The antibody in this design covers a patch of S-adenosylmethionine decarboxylase proenzyme from Bacillales made up of one face of a helix, the loop and strand that follow it, and part of a second helix. Charged side chains lie close to hydrophobic ones across this surface, so a binder has to accommodate both.

The target sequence is: MDTMGRHVISELWGCDFDKLNDMEFIEKTFVDAALKSGAEIREVAFHKFAPQGVSGVVIISESHLTIHSFPEHGYASIDVYTCGHLDPTIAADYIAEALGAQTRETIELPRGMGPIEIKQAKAL

The binder is an antibody Fv, and it starts as: VH: QVQLQESGPGLVKPSQTLSLTCSFSGFSISNIFFRWGWIRQPSGKGLEWLAYISSSGSTRYNPSLKSRLTISKDTSKNQVSLKITSVTAADTAVYFCARDDFQGFDYWGQGTLVTVSS VL: DIQMTQSTSSLSASVGDRVTITCRASQRINKLVAWYQQKPGKAVKLLIYYTSTLQSGVPSRFSGSGSGTDYTLTISSLQQEDFATYFCQQAHSLTRTFGQGTKLEIK

Co-folded model of the target and the binder:
């Protein structure tokens, strides 16, 4: 094994305000993404902020997926961290499509390899 | 139009192997966002999940039946198949194939009755 | 395996009634529950997934709720066509299990 985990971080821009402000939609989207990437879900916790914005986490047997949304900016920060043979890009791609991201910037970090080396994923 | 259709033998004798095929139309079984499953229902009883197979060929089986089940797919024919070995009267049921959207089976076939009888 | 228990096997109700069907999981299932409708001699129909999300084409009189181990399907104003058997199913585990079913009979 080359790494103990794969950690994808994505900047999602140009997303729809109503989707980014909809906690139930975001929760369902993240649960779908986790399941379609082959993960087993352990816990799900999401919180809606006033006046807008959602933060949440899906804990899987092999790490987690997280989001914090900024609907007023059409922006969401997400991360997908998986261990074993799971591919975190499946979930990251699914989420970006579901949230309607017009552009995104993605970086993948290998975890558990000593000093941190930044592996940049391809831009949208 | 998405359609799923089961095909099976109708009658099987005890100890033989039951073979079922599901033909899909209106979508491809190569789609990575779905799995393809089999569920059965004995007369007057509930639903029992049997197996599913992913587009990549990864399989999962009901643990109580795992040693007797084999699920497979034929991508060129857009078909999914199930075999149950060493059948008994307890395997008499209506057998359904279904598309799995990971949170639920969103399309089901009409079902095919299989009777296990001497 | 995760057991799904529908404690009521049969219900009778009249058109227009509000009907609630319950389902209990043997462990927490993180809202990963689906509800199905089966009419005699007909294909099974998905009604609801992820506790409360209506499948496309399902009438809005159907709704779902719950958390942890306890989940419900509600029909807000029962119609003649709602005579059927209703099943819950957990999608939390990689192995799937259904409740025993609740038969809804229209008076």
């Amino acid at each position: 094994m080359d790494t103990m985990g794969r950690h994808v971080i994505s900047e999602l821009w140009g997303c729809d305000f109503d989707k980014l402000n909809d906690m139930e939609f975001i929760e369902k989207t993240f649960v779908d993404a986790a399941l379609k990437s082959g993960a087993e879900i352990r816990e799900v916790a999401f919180h809606k902020f006033a006046p807008q914005g959602v933060s949440g986490v899906v804990i899987i047997s092999e790490s987690h997926l997280t989001i914090h949304s900024f609907p007023e900016h059409g922006y969401a920060s997400i991360d997908v961290y998986t261990c074993g043979h799971l591919d975190p890009t499946i979930a990251a791609d699914y989420i970006a499509e579901a949230l309607g991201a017009q552009t995104r910037e993605t970086i993948e970090l290998p975890r558990g390899m000593g000093p941190i080396e930044i592996k940049q994923a391809k831009a949208l | 139009q998405v359609q799923l259709q089961e095909s099976g033998p109708g009658l099987v004798k005890p100890s033989q192997t039951l073979s079922l095929t599901c033909s899909f139309s209106g979508f491809s079984i190569s789609n990575i966002f779905f799995r393809w499953g089999w569920i059965r229902q004995p007369s007057g009883k509930g639903l029992e999940w049997l197996a599913y197979i992913s587009s990549s060929g990864s399989t999962r089986y009901n643990p109580s039946l795992k040693s007797r089940l084999t699920i497979s797919k034929d991508t060129s024919k857009n078909q999914v198949s199930l075999k149950i070995t060493s059948v008994t009267a307890a395997d008499t049921a209506v057998y359904f194939c279904a598309r799995d959207d990971f949170q639920g089976f969103d399309y089901w076939g009409q079902g095919t009755l299989v009777t296990v009888s001497s | 395996d995760i057991q799904m228990t529908q404690s009521t096997s049969s219900l009778s109700a009249s058109v227009g009634d509000r009907v609630t069907i319950t389902c209990r999981a043997s462990q927490r299932i993180n809202k990963l529950v689906a509800w199905y409708q089966q009419k005699p001699g007909k294909a099974v129909k998905l009604l609801i997934y992820y506790t409360s999300t209506l499948q496309s084409g399902v009438p809005s009189r159907f709704s779902g709720s719950g958390s942890g181990t306890d989940y419900t399907l509600t029909i807000s104003s029962l119609q003649q066509e709602d005579f059927a058997t209703y099943f819950c199913q957990q999608a939390h585990s990689l192995t799937r299990t259904f409740g025993q079913g609740t038969k809804l009979e229209i008076k």

Binder residues carry the label HC for the heavy chain or LC for the light chain, and unlabelled residues belong to the target. Numbering runs sequentially along each chain. All structures and outcomes here are computed predictions, and none has been checked by experiment. Each variant is made from, and compared with, the best design so far, called the reference.

The first variant is LC Tyr50Val, in CDR-L2. The tyrosine lies against Glu27, Lys28 and Val31 on the target's first helix and forms a hydrogen bond with Glu27. The mutation is predicted to be strongly deleterious, and the antibody can no longer be placed on the target with confidence. Valine is much shorter and has no polar group, so it probably gives up both the broad ring contact and the hydrogen bond.

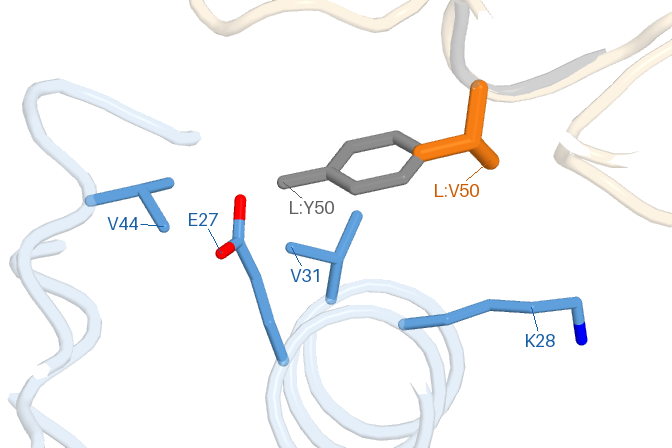
LC Tyr50Val is overlaid on the reference pose near Glu27, Lys28 and Val31, with the old side chain in gray, the new one in orange and target residues in blue. Only one of the repeated predictions is pictured each time, with dashes for its possible hydrogen bonds; a bond that most other predictions lack is treated as absent in the text.

Next comes LC His92Leu in CDR-L3, where the histidine only grazes Ile41 in the target's loop. This one is predicted to be neutral, and the reference stays. Leucine touches Ile41 just as lightly, while LC Leu32 loses its own packing against that residue. Making this position more hydrophobic does not seem to be enough in itself.

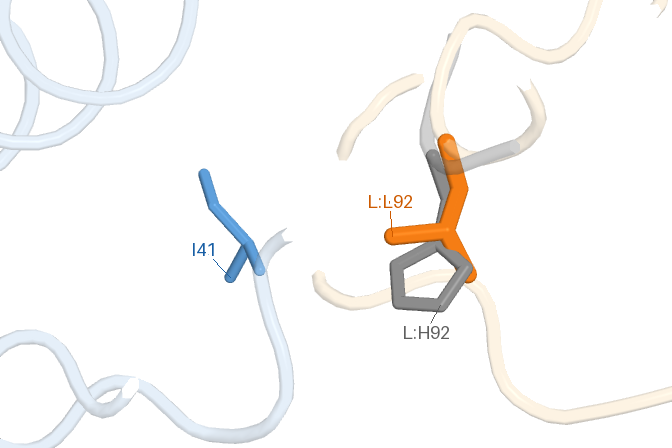
LC His92Leu is shown beside Ile41 of the target.

LC Ala91Gly removes a methyl group from the neighbouring position, which has no consistent contact with the target. Binding is expected to be about the same, so alanine is kept. Glycine makes no lasting contact either, which suggests that the methyl contributes little to the interface.

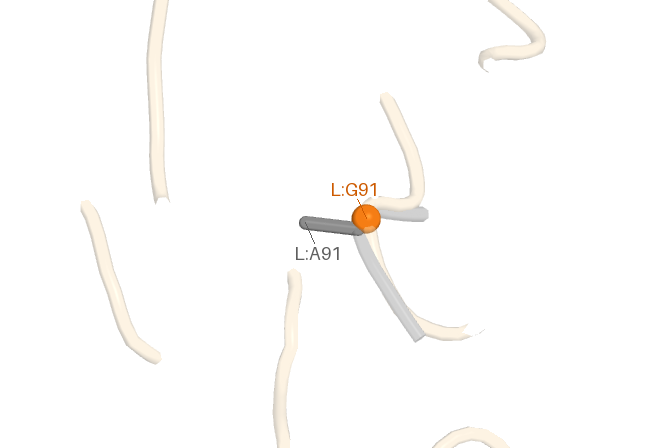
LC Ala91Gly is shown with no target residue close enough to draw.

LC Tyr49Trp enlarges a framework aromatic that brushes Lys28. The prediction is again neutral, and the mutation is not carried forward. Tryptophan finds no stable contact with the target, so the larger ring apparently adds nothing useful at this edge of the site.

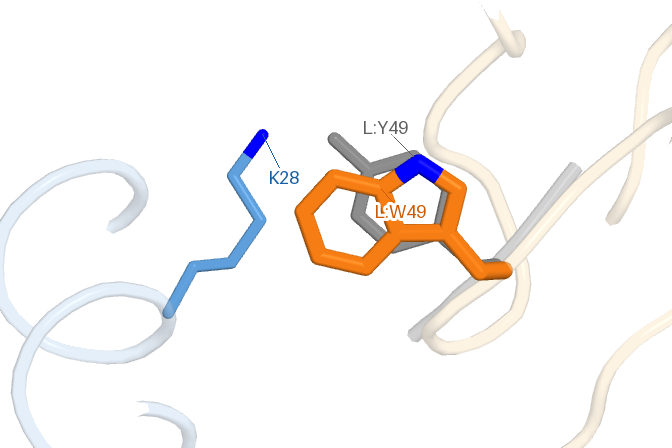
LC Tyr49Trp is shown near Lys28 of the target.

In CDR-L1, LC Asn30Leu replaces an asparagine that hydrogen bonds to the backbone of Arg42. The variant is expected to be a stronger binder and becomes the reference. Leucine cannot make that hydrogen bond, but it rests against both Ile41 and Arg42, while LC Leu32 loosens its contact with Ile41. A likely explanation is that an exposed hydrogen bond competes with water and is worth less here than covering an isoleucine and the nonpolar part of an arginine.

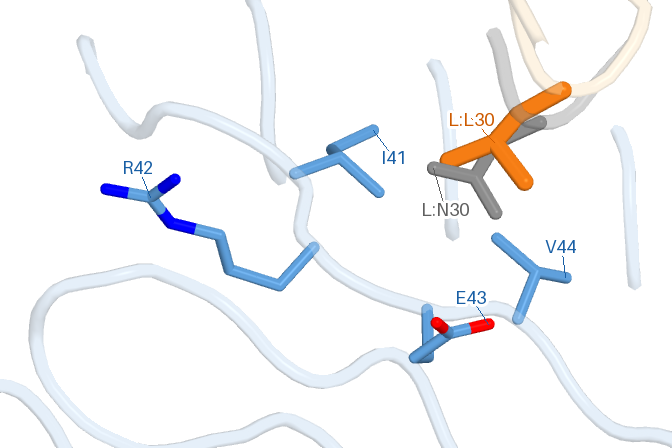
LC Asn30Leu is shown with target residues Ile41, Arg42, Glu43 and Val44.

LC Tyr50Val is now tried on this new reference, in which the tyrosine still hydrogen bonds to Glu27 and covers Glu27, Lys28 and Val31. Once more the variant is expected to be a far weaker binder, and no reliable bound arrangement emerges. The gain in CDR-L1 evidently cannot make up for losing the tyrosine.

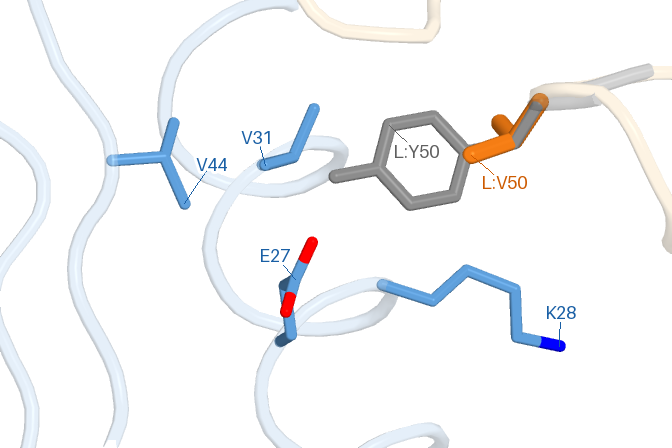
LC Tyr50Val is overlaid on the reference pose beside Glu27, Lys28, Val31 and Val44.

LC Leu32Val shortens a CDR-L1 side chain that lightly touches three hydrophobic target residues, Val31, Leu35 and Ile41. The mutation is predicted to be deleterious and is dropped. Valine still skims Val31 and Leu35 but no longer reaches Ile41. Slight as its contacts look, leucine may be filling space that the shorter side chain leaves open.

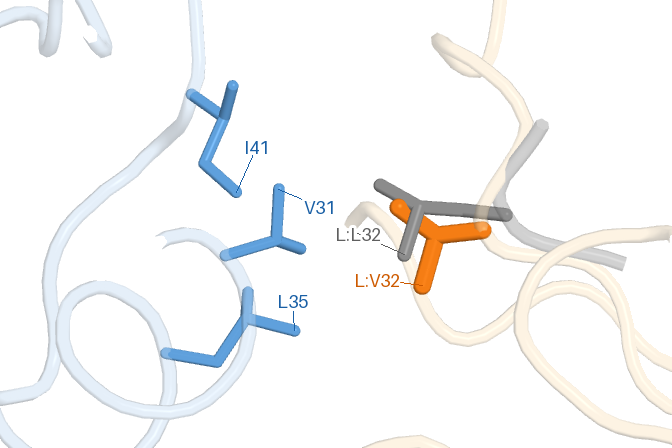
LC Leu32Val is shown with Val31, Leu35 and Ile41 of the target.

On the heavy chain, HC Phe33Val changes a CDR-H1 residue that spans the two target helices. It packs against Lys36 and Tyr94, and also makes a backbone hydrogen bond with Lys36. The predicted effect is strongly deleterious, leaving no trustworthy model of the complex. A flat ring suits both a tyrosine and the hydrocarbon stem of a lysine, and valine is probably too small to bridge them.

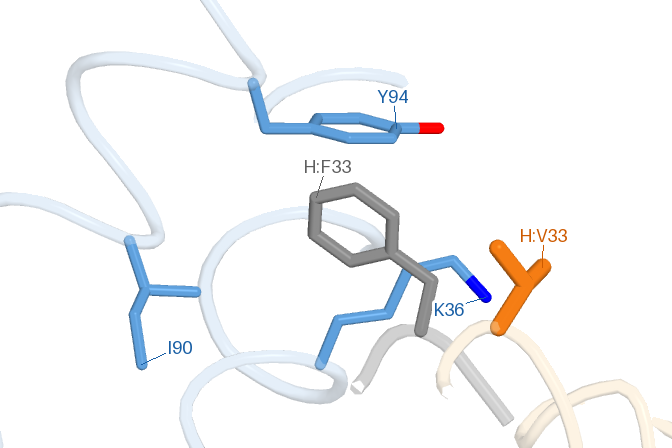
HC Phe33Val is shown with target residues Lys36, Ile90 and Tyr94.

LC Leu32Phe puts a larger residue in place of the leucine that skims Val31, Leu35 and Ile41. This variant is expected to be a much weaker binder, and its position on the target is uncertain. There are no new contacts to inspect, but the rigid ring may be too bulky for the space. Together with the valine result, this points to a position where size and shape matter as well as hydrophobicity.

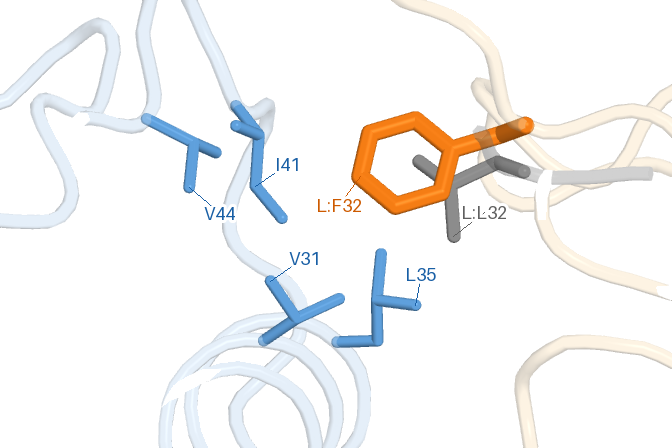
LC Leu32Phe is shown near Val31, Leu35, Ile41 and Val44.

With HC Phe33Ser, a small polar side chain replaces the ring that lies against Lys36 and Tyr94. The mutation is predicted to be strongly deleterious. The backbone hydrogen bond with Lys36 survives, but the packing against both target residues disappears. That separation suggests that much of this position's value lies in the ring.

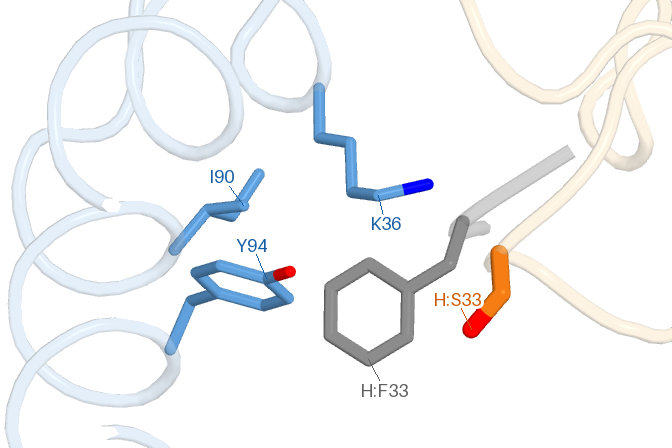
HC Phe33Ser is shown beside Lys36, Ile90 and Tyr94.

LC His92Ile returns to the CDR-L3 histidine and its glancing contact with Ile41. It is predicted to be beneficial, and joins LC Asn30Leu in the reference. Isoleucine also only grazes Ile41, so the contacts do not explain the gain. Leucine was neutral here, which could reflect isoleucine's different branching, but leucine was tried before LC Asn30Leu was in place and the comparison is not a clean one.

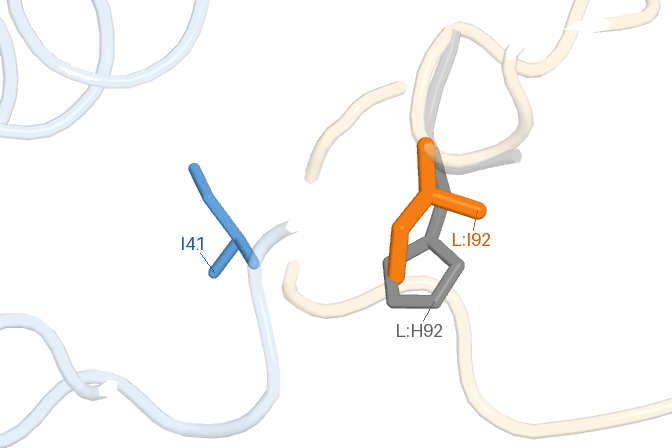
LC His92Ile is shown next to Ile41 of the target.

In the updated reference, LC Leu32 packs against Val31, and the next mutation is LC Leu32Ser. A far weaker binder is expected. Serine keeps only a faint contact with Val31, and the neighbours shift too, with LC Leu30 losing its packing against Ile41 as LC Ile92 takes it up. A small polar group probably leaves this hydrophobic patch poorly covered, and the leucine may also help position the side chains around it.

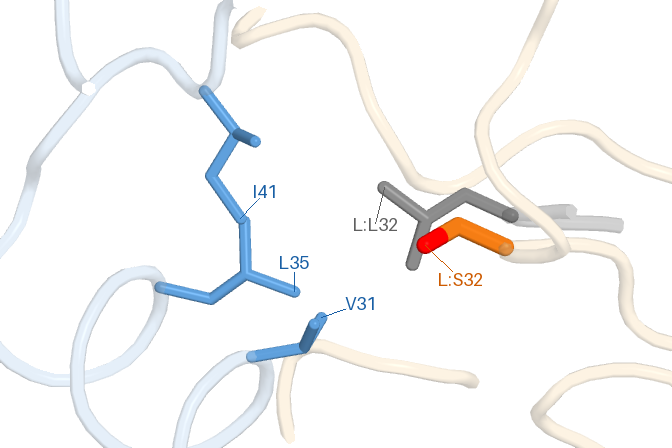
LC Leu32Ser is shown with target residues Val31, Leu35 and Ile41.

LC Ala91Gly is tested again, now that the alanine lightly touches Leu35. The change is predicted to be neutral and is not kept. Glycine has the same marginal contact, so the methyl group seems dispensable in both backgrounds.

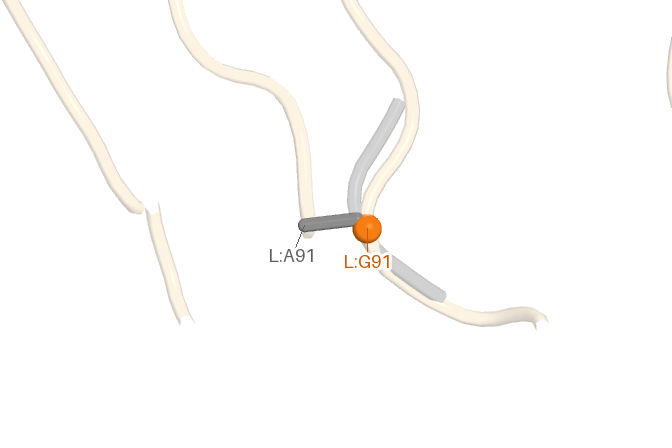
LC Ala91Gly is seen in close-up, with no target residue near enough to appear.

LC Tyr50Phe removes only the hydroxyl from the tyrosine that hydrogen bonds to Glu27 and lies across Glu27, Lys28 and Val31. The prediction is deleterious, though less so than for valine. Phenylalanine keeps all three packing contacts and loses the hydrogen bond. This implies that the bond to Glu27 has value of its own, while the gap between phenylalanine and valine suggests that the ring contributes too.

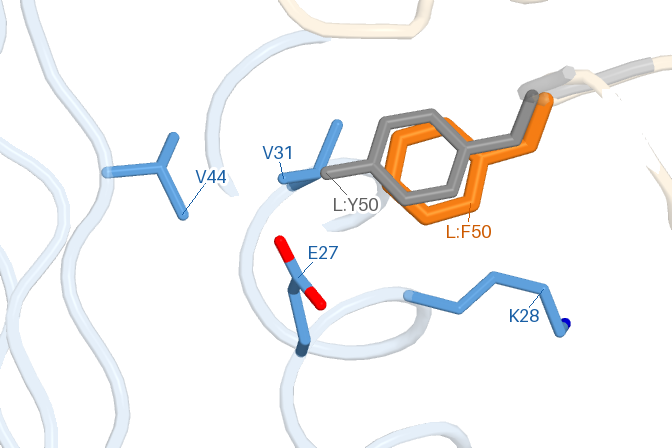
LC Tyr50Phe is shown with Glu27, Lys28, Val31 and Val44 of the target.

In CDR-H3, HC Gln103Leu replaces a glutamine that rests against Leu35. The variant is expected to be a stronger binder and becomes the reference. Leucine packs against Lys28 and Asp32 instead, and new contacts appear on the second helix, where HC Ile32 meets Ile90 and HC Phe33 adds Ile90 and Asp93. The heavy chain may be settling slightly differently on the target, so the benefit could come from CDR-H1 as well as from the leucine itself.

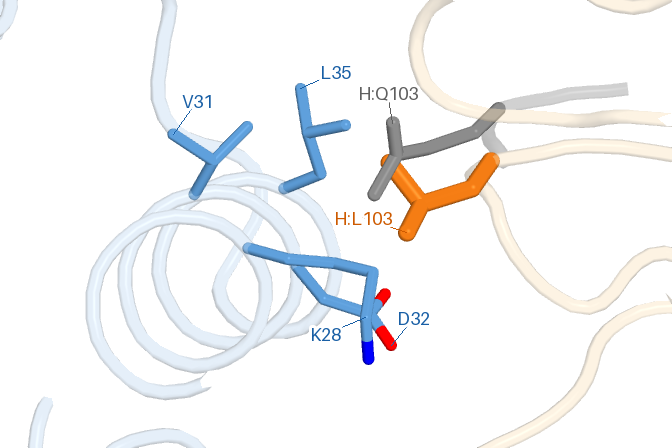
HC Gln103Leu is shown with target residues Lys28, Val31, Asp32 and Leu35.

LC Tyr50Asp puts a short acidic side chain where the tyrosine bonds to Glu27 and covers Glu27, Lys28 and Val31. It is predicted to be strongly deleterious, and the antibody has no dependable placement on the target. Aspartate lacks the ring and would bring a negative charge close to Glu27, which probably outweighs any attraction to Lys28.

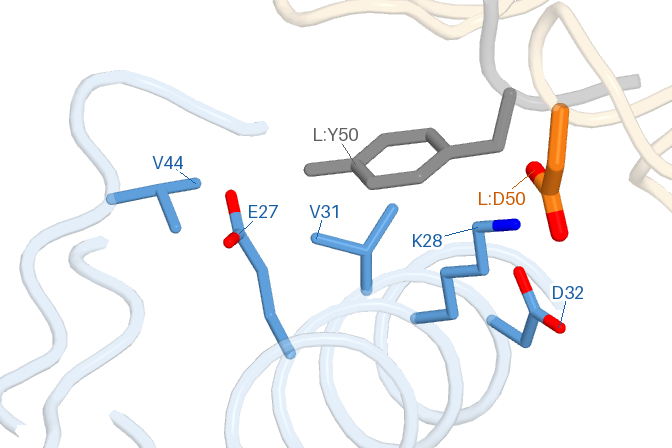
LC Tyr50Asp is shown near Glu27, Lys28, Val31 and Asp32.

The best design overall is LC Asn30Leu + LC His92Ile + HC Gln103Leu. It is expected to be a much stronger binder than the starting antibody, and its interface is modelled with confidence.

Its sequence is: VH: QVQLQESGPGLVKPSQTLSLTCSFSGFSISNIFFRWGWIRQPSGKGLEWLAYISSSGSTRYNPSLKSRLTISKDTSKNQVSLKITSVTAADTAVYFCARDDFLGFDYWGQGTLVTVSS VL: DIQMTQSTSSLSASVGDRVTITCRASQRILKLVAWYQQKPGKAVKLLIYYTSTLQSGVPSRFSGSGSGTDYTLTISSLQQEDFATYFCQQAISLTRTFGQGTKLEIK

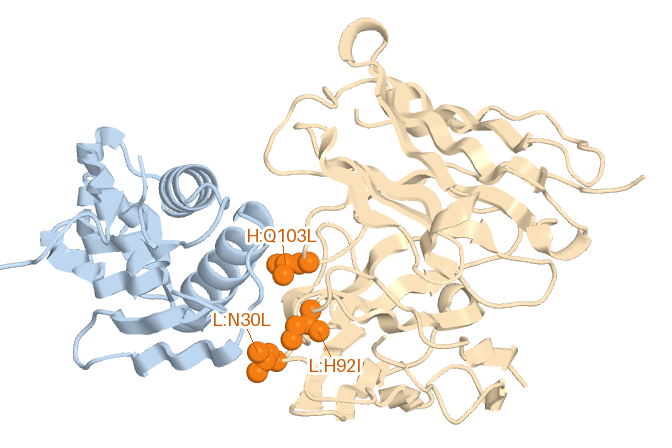
The whole final complex is shown with the target in pale blue, the binder in pale orange and the side chains of LC Leu30, LC Ile92 and HC Leu103 as orange spheres.

For this target, the predictions favor two aromatic anchors. LC Tyr50 needs both its ring, against Glu27, Lys28 and Val31, and its hydroxyl, bonded to Glu27. HC Phe33 links Lys36 to the second helix, where it ends up touching Ile90, Asp93, Tyr94 and Glu97. LC Leu32, beside Val31, also seems to need a close fit, since smaller, larger and polar replacements are all predicted to weaken binding.

Around these positions, the predictions favor aliphatic side chains: leucine at LC 30 against Ile41 and Arg42, leucine at HC 103 against Lys28 and Asp32, and, for less clear reasons, isoleucine at LC 92. The final model also retains HC Phe102 against Leu35 and Lys36, along with salt bridges from HC Asp101 to Lys36, LC Arg28 to Glu43 and LC Lys31 to Glu27. None of those four residues is mutated here, so their importance is untested, as is the cost of HC Asp101 lying near the similarly charged Asp32.

Little is expected from tryptophan at LC 49 or glycine at LC 91. The changes that the predictions argue against are shrinking either aromatic anchor, removing the hydroxyl or adding a negative charge at LC 50, and altering the size or polarity of LC Leu32.